# Editing a minibinder against a Streptomyces STAS domain

The target, a STAS domain-containing protein from Streptomyces (possibly one domain of it): MDISRADHFRHVFLAALSGERLHHDVVVDLQHLSFCDSSGLNALLAARIVAAESSQNLYLAAPREQFTRLLEITGAGNLFTIEPVPPL

The starting binder, 73 residues long: PPPKRIIIRLSGKLGPAMKLLFEAMIALAAEVDEPETTFEFTDEIMEKIIDLFEKGELTPEEAREELKKFRVN

Predicted starting complex, target first:
């Protein structure tokens, strides 16, 4: 993956979304996520910050054992609101 | 009433495309009116959409519509 291409797409995509936005909360459903490293954890934190800028809450749901261990190792468990069950 | 929630399900490994595009996924969720709508993404899906966009095969609007096709409910 070319990082500059991904960043260009992100910029153009977000610019095309100007206008009214719904203020739905976002649930990031982790029930099928098999692996995340510390850079992925940082990306999720950045996503929470972006959501908050739009007055949206971001929740994590149903983390699997690997993700939970990452939170323990990094000490980041209190940085997120985590729901233990899949969203309904 | 409780706030409406849009669900972004991540499957597989959290790879470079998804790491860079969370903001876009949050923005996509903001355009969906129906609560509890669930999208399921992999890094491979996101990479394919980026590739088509950079080749000029998708406009930003078309890329947005393609991402919406990964609705699972």
């Amino acid at each position: 993956m070319d990082i500059s291409r991904a960043d260009h797409f992100r910029h153009v995509f977000l610019a095309a979304l100007s206008g009214e936005r719904l203020h739905h909360d976002v649930v990031v459903d982790l029930q099928h996520l098999s692996f995340c490293d510390s850079s992925g954890l940082n990306a999720l934190l950045a996503a929470r910050i972006v959501a908050a800028e739009s007055s949206q809450n971001l929740y994590l749901a149903a983390p699997r054992e690997q993700f939970t261990r990452l939170l323990e190792i990094t000490g980041a468990g209190n940085l997120f609101t985590i729901e233990p069950v899949p969203p309904l | 009433p409780p706030p409406k929630r849009i669900i972004i399900r991540l499957s597989g490994k959290l790879g470079p495309a998804m790491k860079l595009l969370f903001e876009a996924m949050i923005a996509l969720a903001a355009e969906v009116d129906e609560p509890e709508t669930t999208f399921e993404f992999t890094d491979e899906i996101m990479e394919k959409i980026i590739d088509l966009f950079e080749k000029g095969e998708l406009t930003p609007e078309e890329a947005r519509e393609e991402l919406k096709k990964f609705r699972v409910n």

In the starting model, the binder's first strand paired with the target's strand around Asp25 to Asp29. The binder's next loop followed the target's His32 to Cys36, and its first helix lay against the target's helix from Ser39 to Ala51. Further helical contacts reached the target's N-terminal region.

All structures and binding outcomes here were computed, and none was tested by experiment. Each variant was built on the best design so far, called the reference, and compared with it. Edited positions always belong to the binder.

## Ile6Arg, Ile8Lys and Ser11Tyr

With arginine in place of Ile6, lysine in place of Ile8 and tyrosine in place of Ser11, predicted affinity stood far below that of the starting reference. Both isoleucines had belonged to the pairing strand, and Ser11 had grazed the target's His32. The variant had no reliable modelled pose. Charges at formerly greasy strand positions may have been costly.

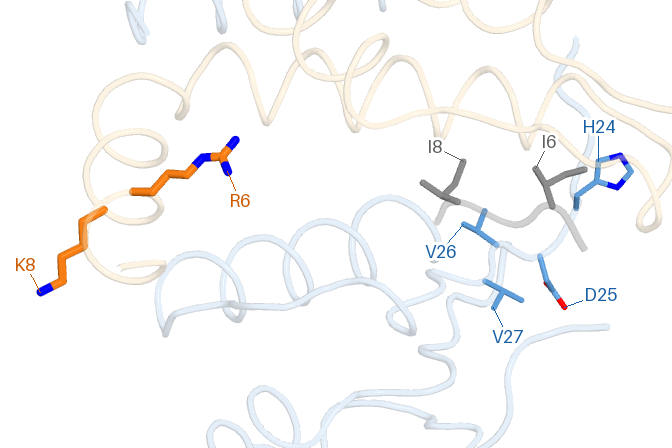
Ile6Arg and Ile8Lys, laid onto the earlier pose near target His24 to Val27, with old side chains gray, new ones orange and target residues blue. The close-ups each come from a single predicted structure, whose polar contacts are dashed; some don't hold up in repeat predictions, and the text doesn't count them.

## Pro1Ser and Ile26Leu

Given serine in place of Pro1 and leucine in place of Ile26, the binder's hold was predicted to loosen. Position 1 made no lasting target contact either way. In the first helix, Leu26 kept isoleucine's packing against the target's Ala47 and Ala51 and added its Val26 and Val50. Elsewhere, the binder's Arg5 lost a salt bridge to target Glu83. The local contacts did not explain the decline.

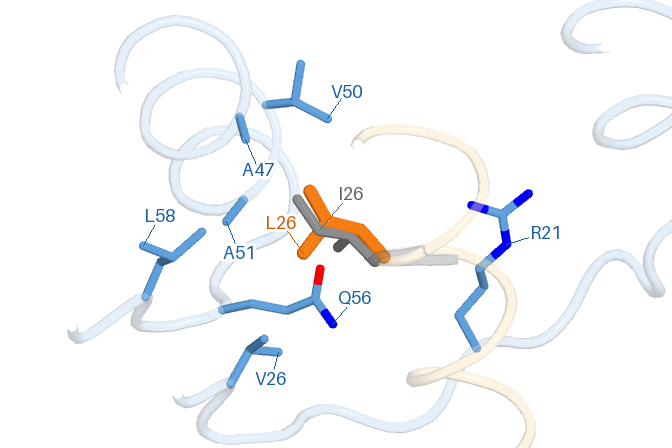
Ile26Leu beside target Val26, Ala47, Val50 and Ala51.

## Arg9Lys, Leu14Tyr and Ala30Lys

Lysine in place of Arg9, tyrosine in place of Leu14 and lysine in place of Ala30 together made a strongly affinity-reducing change in the prediction. Arg9 had formed a salt bridge with target Asp29, Leu14 had rested on target Cys36 and Gly40, and Ala30 on target Arg21. No dependable pose emerged, so the cause remained open.

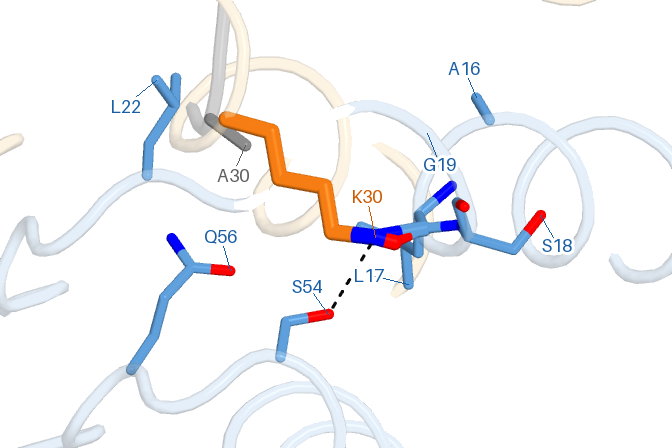
Ala30Lys near target Leu17, Leu22 and Gln56.

## Ile6Tyr and Lys13Gln

Computed affinity after tyrosine in place of Ile6 and glutamine in place of Lys13 fell below the reference's. Tyr6 preserved the strand's backbone hydrogen bonds but traded packing on the target's His24 for its His23, Asp25 and Val26. Gln13 leaned on target Phe35, as lysine had. The bulky ring may have disturbed the fit nearby, since the binder's Val32 lost its hydrogen bond to target His24.

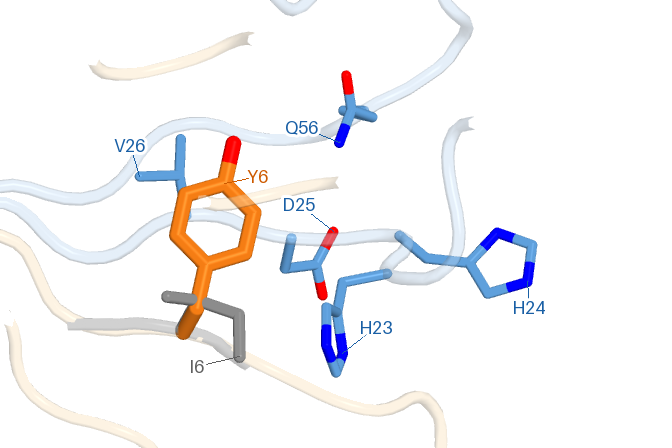
Ile6Tyr among target His23, His24, Asp25 and Val26.

## Arg9Lys, Leu21Val and Glu31His

With lysine in place of Arg9, valine in place of Leu21 and histidine in place of Glu31, the modelled hold loosened greatly. Lys9 still touched the target's Asp29 but lost the salt bridge and the contact with its His32. Val21 gave up leucine's packing on target Phe9 and Arg10, while His31 added target Ser18 and Arg21 to an existing contact with target Leu17. Arginine's broad charged group may suit that aspartate better than lysine's single amine.

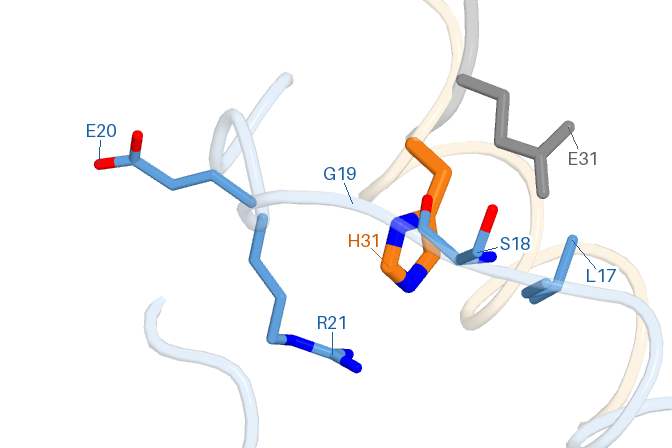
Glu31His beside target Leu17, Ser18 and Arg21.

## Ile26Thr and Val32Ile

For the complex, threonine in place of Ile26 with isoleucine in place of Val32 was predicted to reduce affinity sharply. Thr26 touched the target's Val50 and Ala51 but no longer its Ala47. Ile32 kept the backbone hydrogen bond to target His24. A shorter side chain bearing a hydroxyl probably suited the nonpolar helix face poorly.

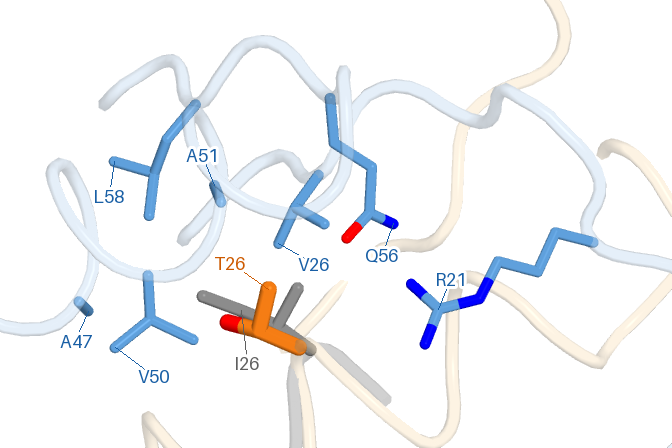
Ile26Thr facing target Ala47, Val50 and Ala51.

## Ile8Phe and Ile26Leu

After phenylalanine in place of Ile8 and leucine in place of Ile26, predicted affinity stood above that of the reference. Phe8 retained the strand pairing and added packing on target Val26. Leu26 extended beyond the target's Ala47 and Ala51 to its Val26, Val50 and Gln56, with a backbone hydrogen bond to the last. The pose shifted, and the binder's Lys19 lost its salt bridge to target Asp37.

Leu26 had earlier appeared in a losing variant, so the gain may have come from Phe8 or from the two nonpolar side chains sharing target Val26. Both edits were carried into the new reference.

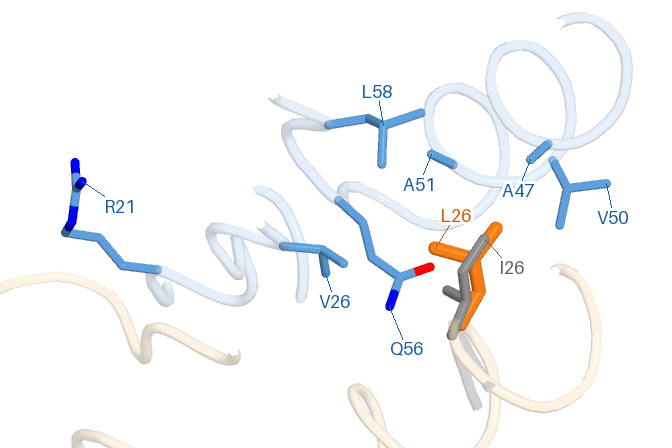
Ile26Leu among target Val26, Ala47, Val50, Ala51 and Gln56.

## Gly12Val and Leu14Trp

Once valine stood in place of Gly12 and tryptophan in place of Leu14, the hold was expected to loosen severely. Gly12 had made backbone hydrogen bonds to the target's His32, Ser34 and Phe35, whereas Val12 merely packed on that histidine. Trp14 reached more nonpolar surface, including target Leu30 and Leu44, but lost the backbone bond to target Phe35. Glycine permits backbone shapes that valine resists, so the loop may have been forced out of alignment.

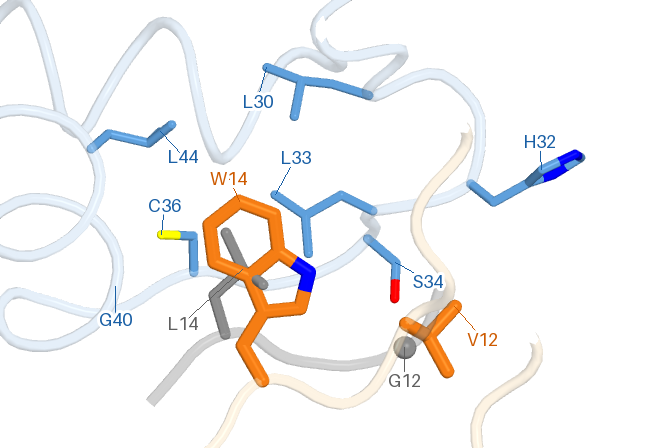
Leu14Trp and Gly12Val near target Leu30, His32, Leu33, Cys36 and Leu44.

## Lys19Val, Phe22Met and Leu26Met

Valine in place of Lys19, with methionine in place of both Phe22 and Leu26, was a strongly affinity-reducing change in the model. All lay in the first helix. Val19 kept target Ala43 but lost target Ala46, and Met26 lost target Gln56. Met22 touched the target's Ala43, Leu44 and Ala47, just as phenylalanine had. Flexible methionines may have covered this surface less snugly.

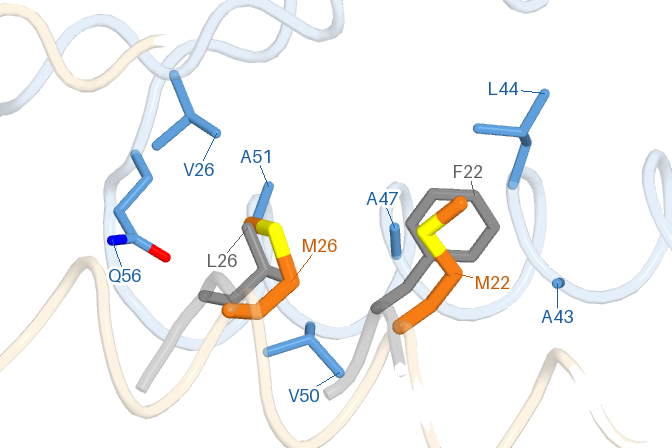
Leu26Met and Phe22Met against target Val26, Ala43, Leu44, Ala47 and Val50.

## Ile6Tyr, Lys19Trp and Met25Trp

With tyrosine in place of Ile6 and tryptophan in place of both Lys19 and Met25, computed affinity stood far below the reference's. Tyr6 added a hydrogen bond to target His24. Trp19 left the target's Ala46 and spread toward its Leu33, Cys36, Ser39 and Gly40, while Trp25 lost methionine's faint contact with target Val28. The pose shifted, and the binder's Gly12 lost its bond to target Phe35. The large rings may have displaced the binder.

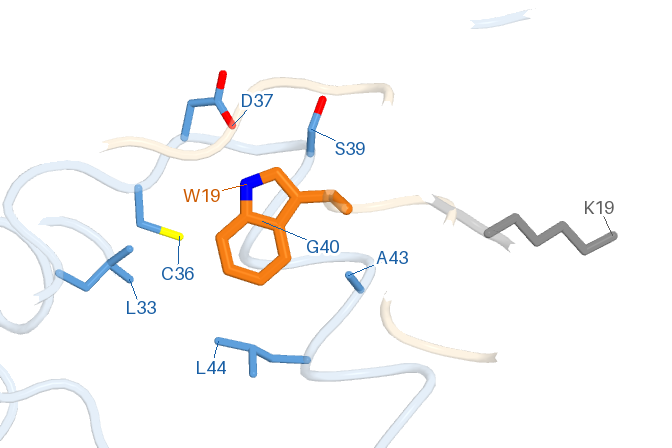
Lys19Trp near target Leu33, Cys36, Ser39, Gly40 and Ala43, with the old binder laid onto the new pose.

## Ile6Val, Ser11Ala and Leu14Phe

Given valine in place of Ile6, alanine in place of Ser11 and phenylalanine in place of Leu14, the hold was predicted to tighten. Val6 maintained the strand pairing, and Ala11 packed on target His32, which serine had only brushed. Phe14 added the target's Leu30 and Leu44 to leucine's contacts with its Leu33 and Cys36. Unlike Trp14 in its variant, it kept the backbone bond to target Phe35.

Filling this nonpolar pocket while preserving that bond plausibly helped, although no edit was tested alone. All three entered the new reference.

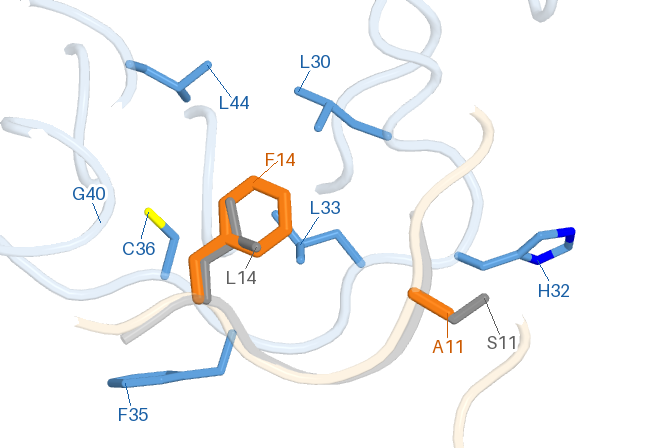
Leu14Phe and Ser11Ala beside target Leu30, His32, Leu33, Cys36 and Leu44.

## Met18Leu and Ala29Ser

Leucine in place of Met18 together with serine in place of Ala29 proved strongly affinity-reducing in the prediction. Both original helix residues had touched the target only lightly. Leu18 now packed on target Ala43 and Ser29 hydrogen-bonded to target Gln56, while the binder's Pro16 left target Ser39. These small differences did not account for so large a drop.

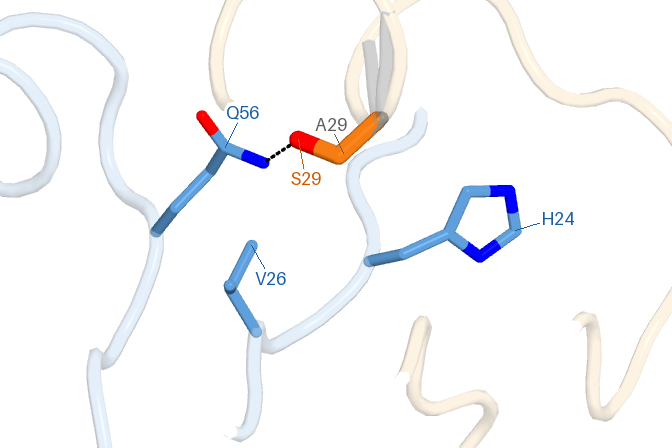
Ala29Ser near target His24, Val26 and Gln56.

## Gly15Asn, Lys19Ala and Phe22Ile

After asparagine in place of Gly15, alanine in place of Lys19 and isoleucine in place of Phe22, predicted affinity lay far below the reference's. Asn15 lost glycine's glancing contacts around target Ser39, and Ala19 fell short of target Ala46. Ile22 kept the target's Leu44 and Ala47 but lost its Val28 and Ala43. The smaller helix side chains probably left the interface underfilled.

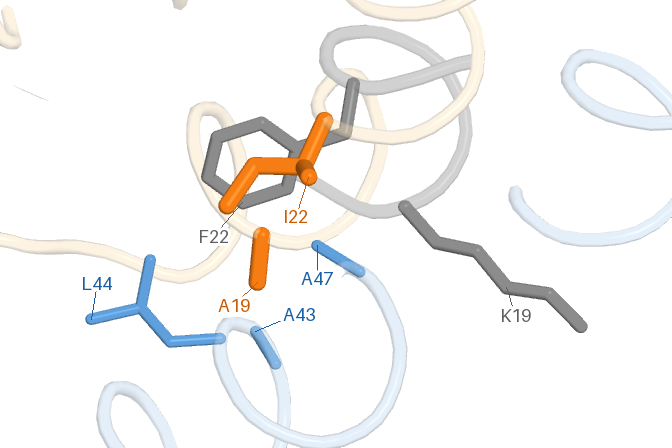
Phe22Ile and Lys19Ala by target Ala43, Leu44 and Ala47, with the old binder laid onto the new pose.

## Ala11Ser, Phe14Leu and Pro16Ala

With serine in place of Ala11, leucine in place of Phe14 and alanine in place of Pro16, the computed hold loosened. Leu14 gained a backbone bond to target Asp37 but no longer reached target Leu30 or Leu44. Packing by position 11 on target His32 and by position 16 on target Ser39 faded. This partial reversal supported the value of Ala11 and Phe14, though the proline edit clouded the comparison.

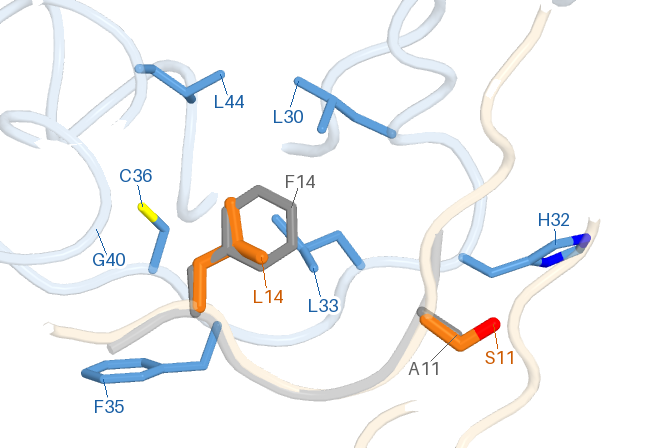
Phe14Leu and Ala11Ser near target Leu30, His32, Leu33, Cys36 and Leu44.

## Lys4Tyr and Phe8Arg

Tyrosine in place of Lys4 with arginine in place of Phe8 was predicted to be a severely affinity-reducing change. Lys4 had packed on target His24 and Phe8 on target Val26, and the variant could not be placed with confidence. Lysine at position 8 had accompanied the same result, suggesting that charge was poorly tolerated there.

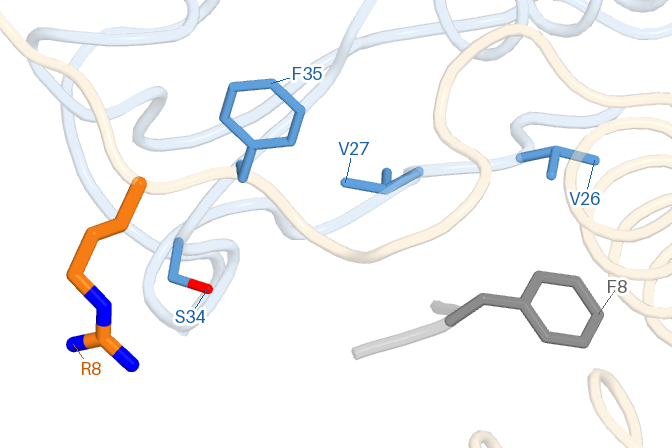
Phe8Arg near target Val26 and Val27, with the variant laid onto the earlier pose.

## Leu10Phe and Glu36Gln

Predicted affinity after phenylalanine in place of Leu10 and glutamine in place of Glu36 stood about level with the reference's. Phe10 reproduced leucine's packing on target Val28 and its backbone bond to target Asp29. In the second strand, Gln36 formed a new hydrogen bond to the backbone of target Leu88. With no clear benefit, neither edit was retained.

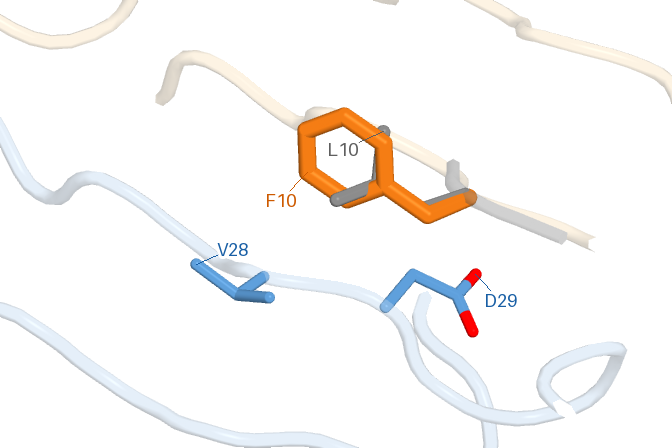
Leu10Phe beside target Val28 and Asp29.

## What the target wants from a binder

The best design carried Val6, Phe8, Ala11, Phe14 and Leu26. Its modelled interface was confident, and its predicted binding far exceeded that of the start.

The final sequence: PPPKRVIFRLAGKFGPAMKLLFEAMLALAAEVDEPETTFEFTDEIMEKIIDLFEKGELTPEEAREELKKFRVN

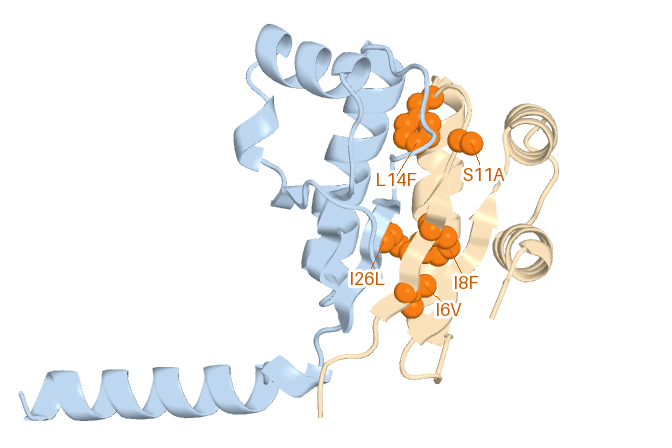
The final complex, with the target pale blue, the binder pale orange and side chains that differ from the start as orange spheres.

The predictions favored a binder strand paired with the target's Asp25, Val27 and Asp29. Along it, they preferred a compact nonpolar residue at position 6, phenylalanine at 8 against target Val26, arginine at 9 for target Asp29, and leucine or phenylalanine at 10 over target Val28. In the loop, they favored alanine at 11, glycine at 12 for backbone bonding, and phenylalanine at 14 in the pocket lined by the target's Leu30, Leu33, Cys36 and Leu44. On the helix, the binder's Lys19, Phe22 and Leu26 covered the target's nonpolar face from Ala43 to Ala51.

Because edits came in groups, each preference remained an inference. The predictions argued against positive charge at binder position 8, tyrosine at 6, lysine at 9, valine at 12, tyrosine or tryptophan at 14, and threonine or methionine at 26. Every variant that replaced the binder's Lys19 or Phe22 was also predicted to bind far more weakly.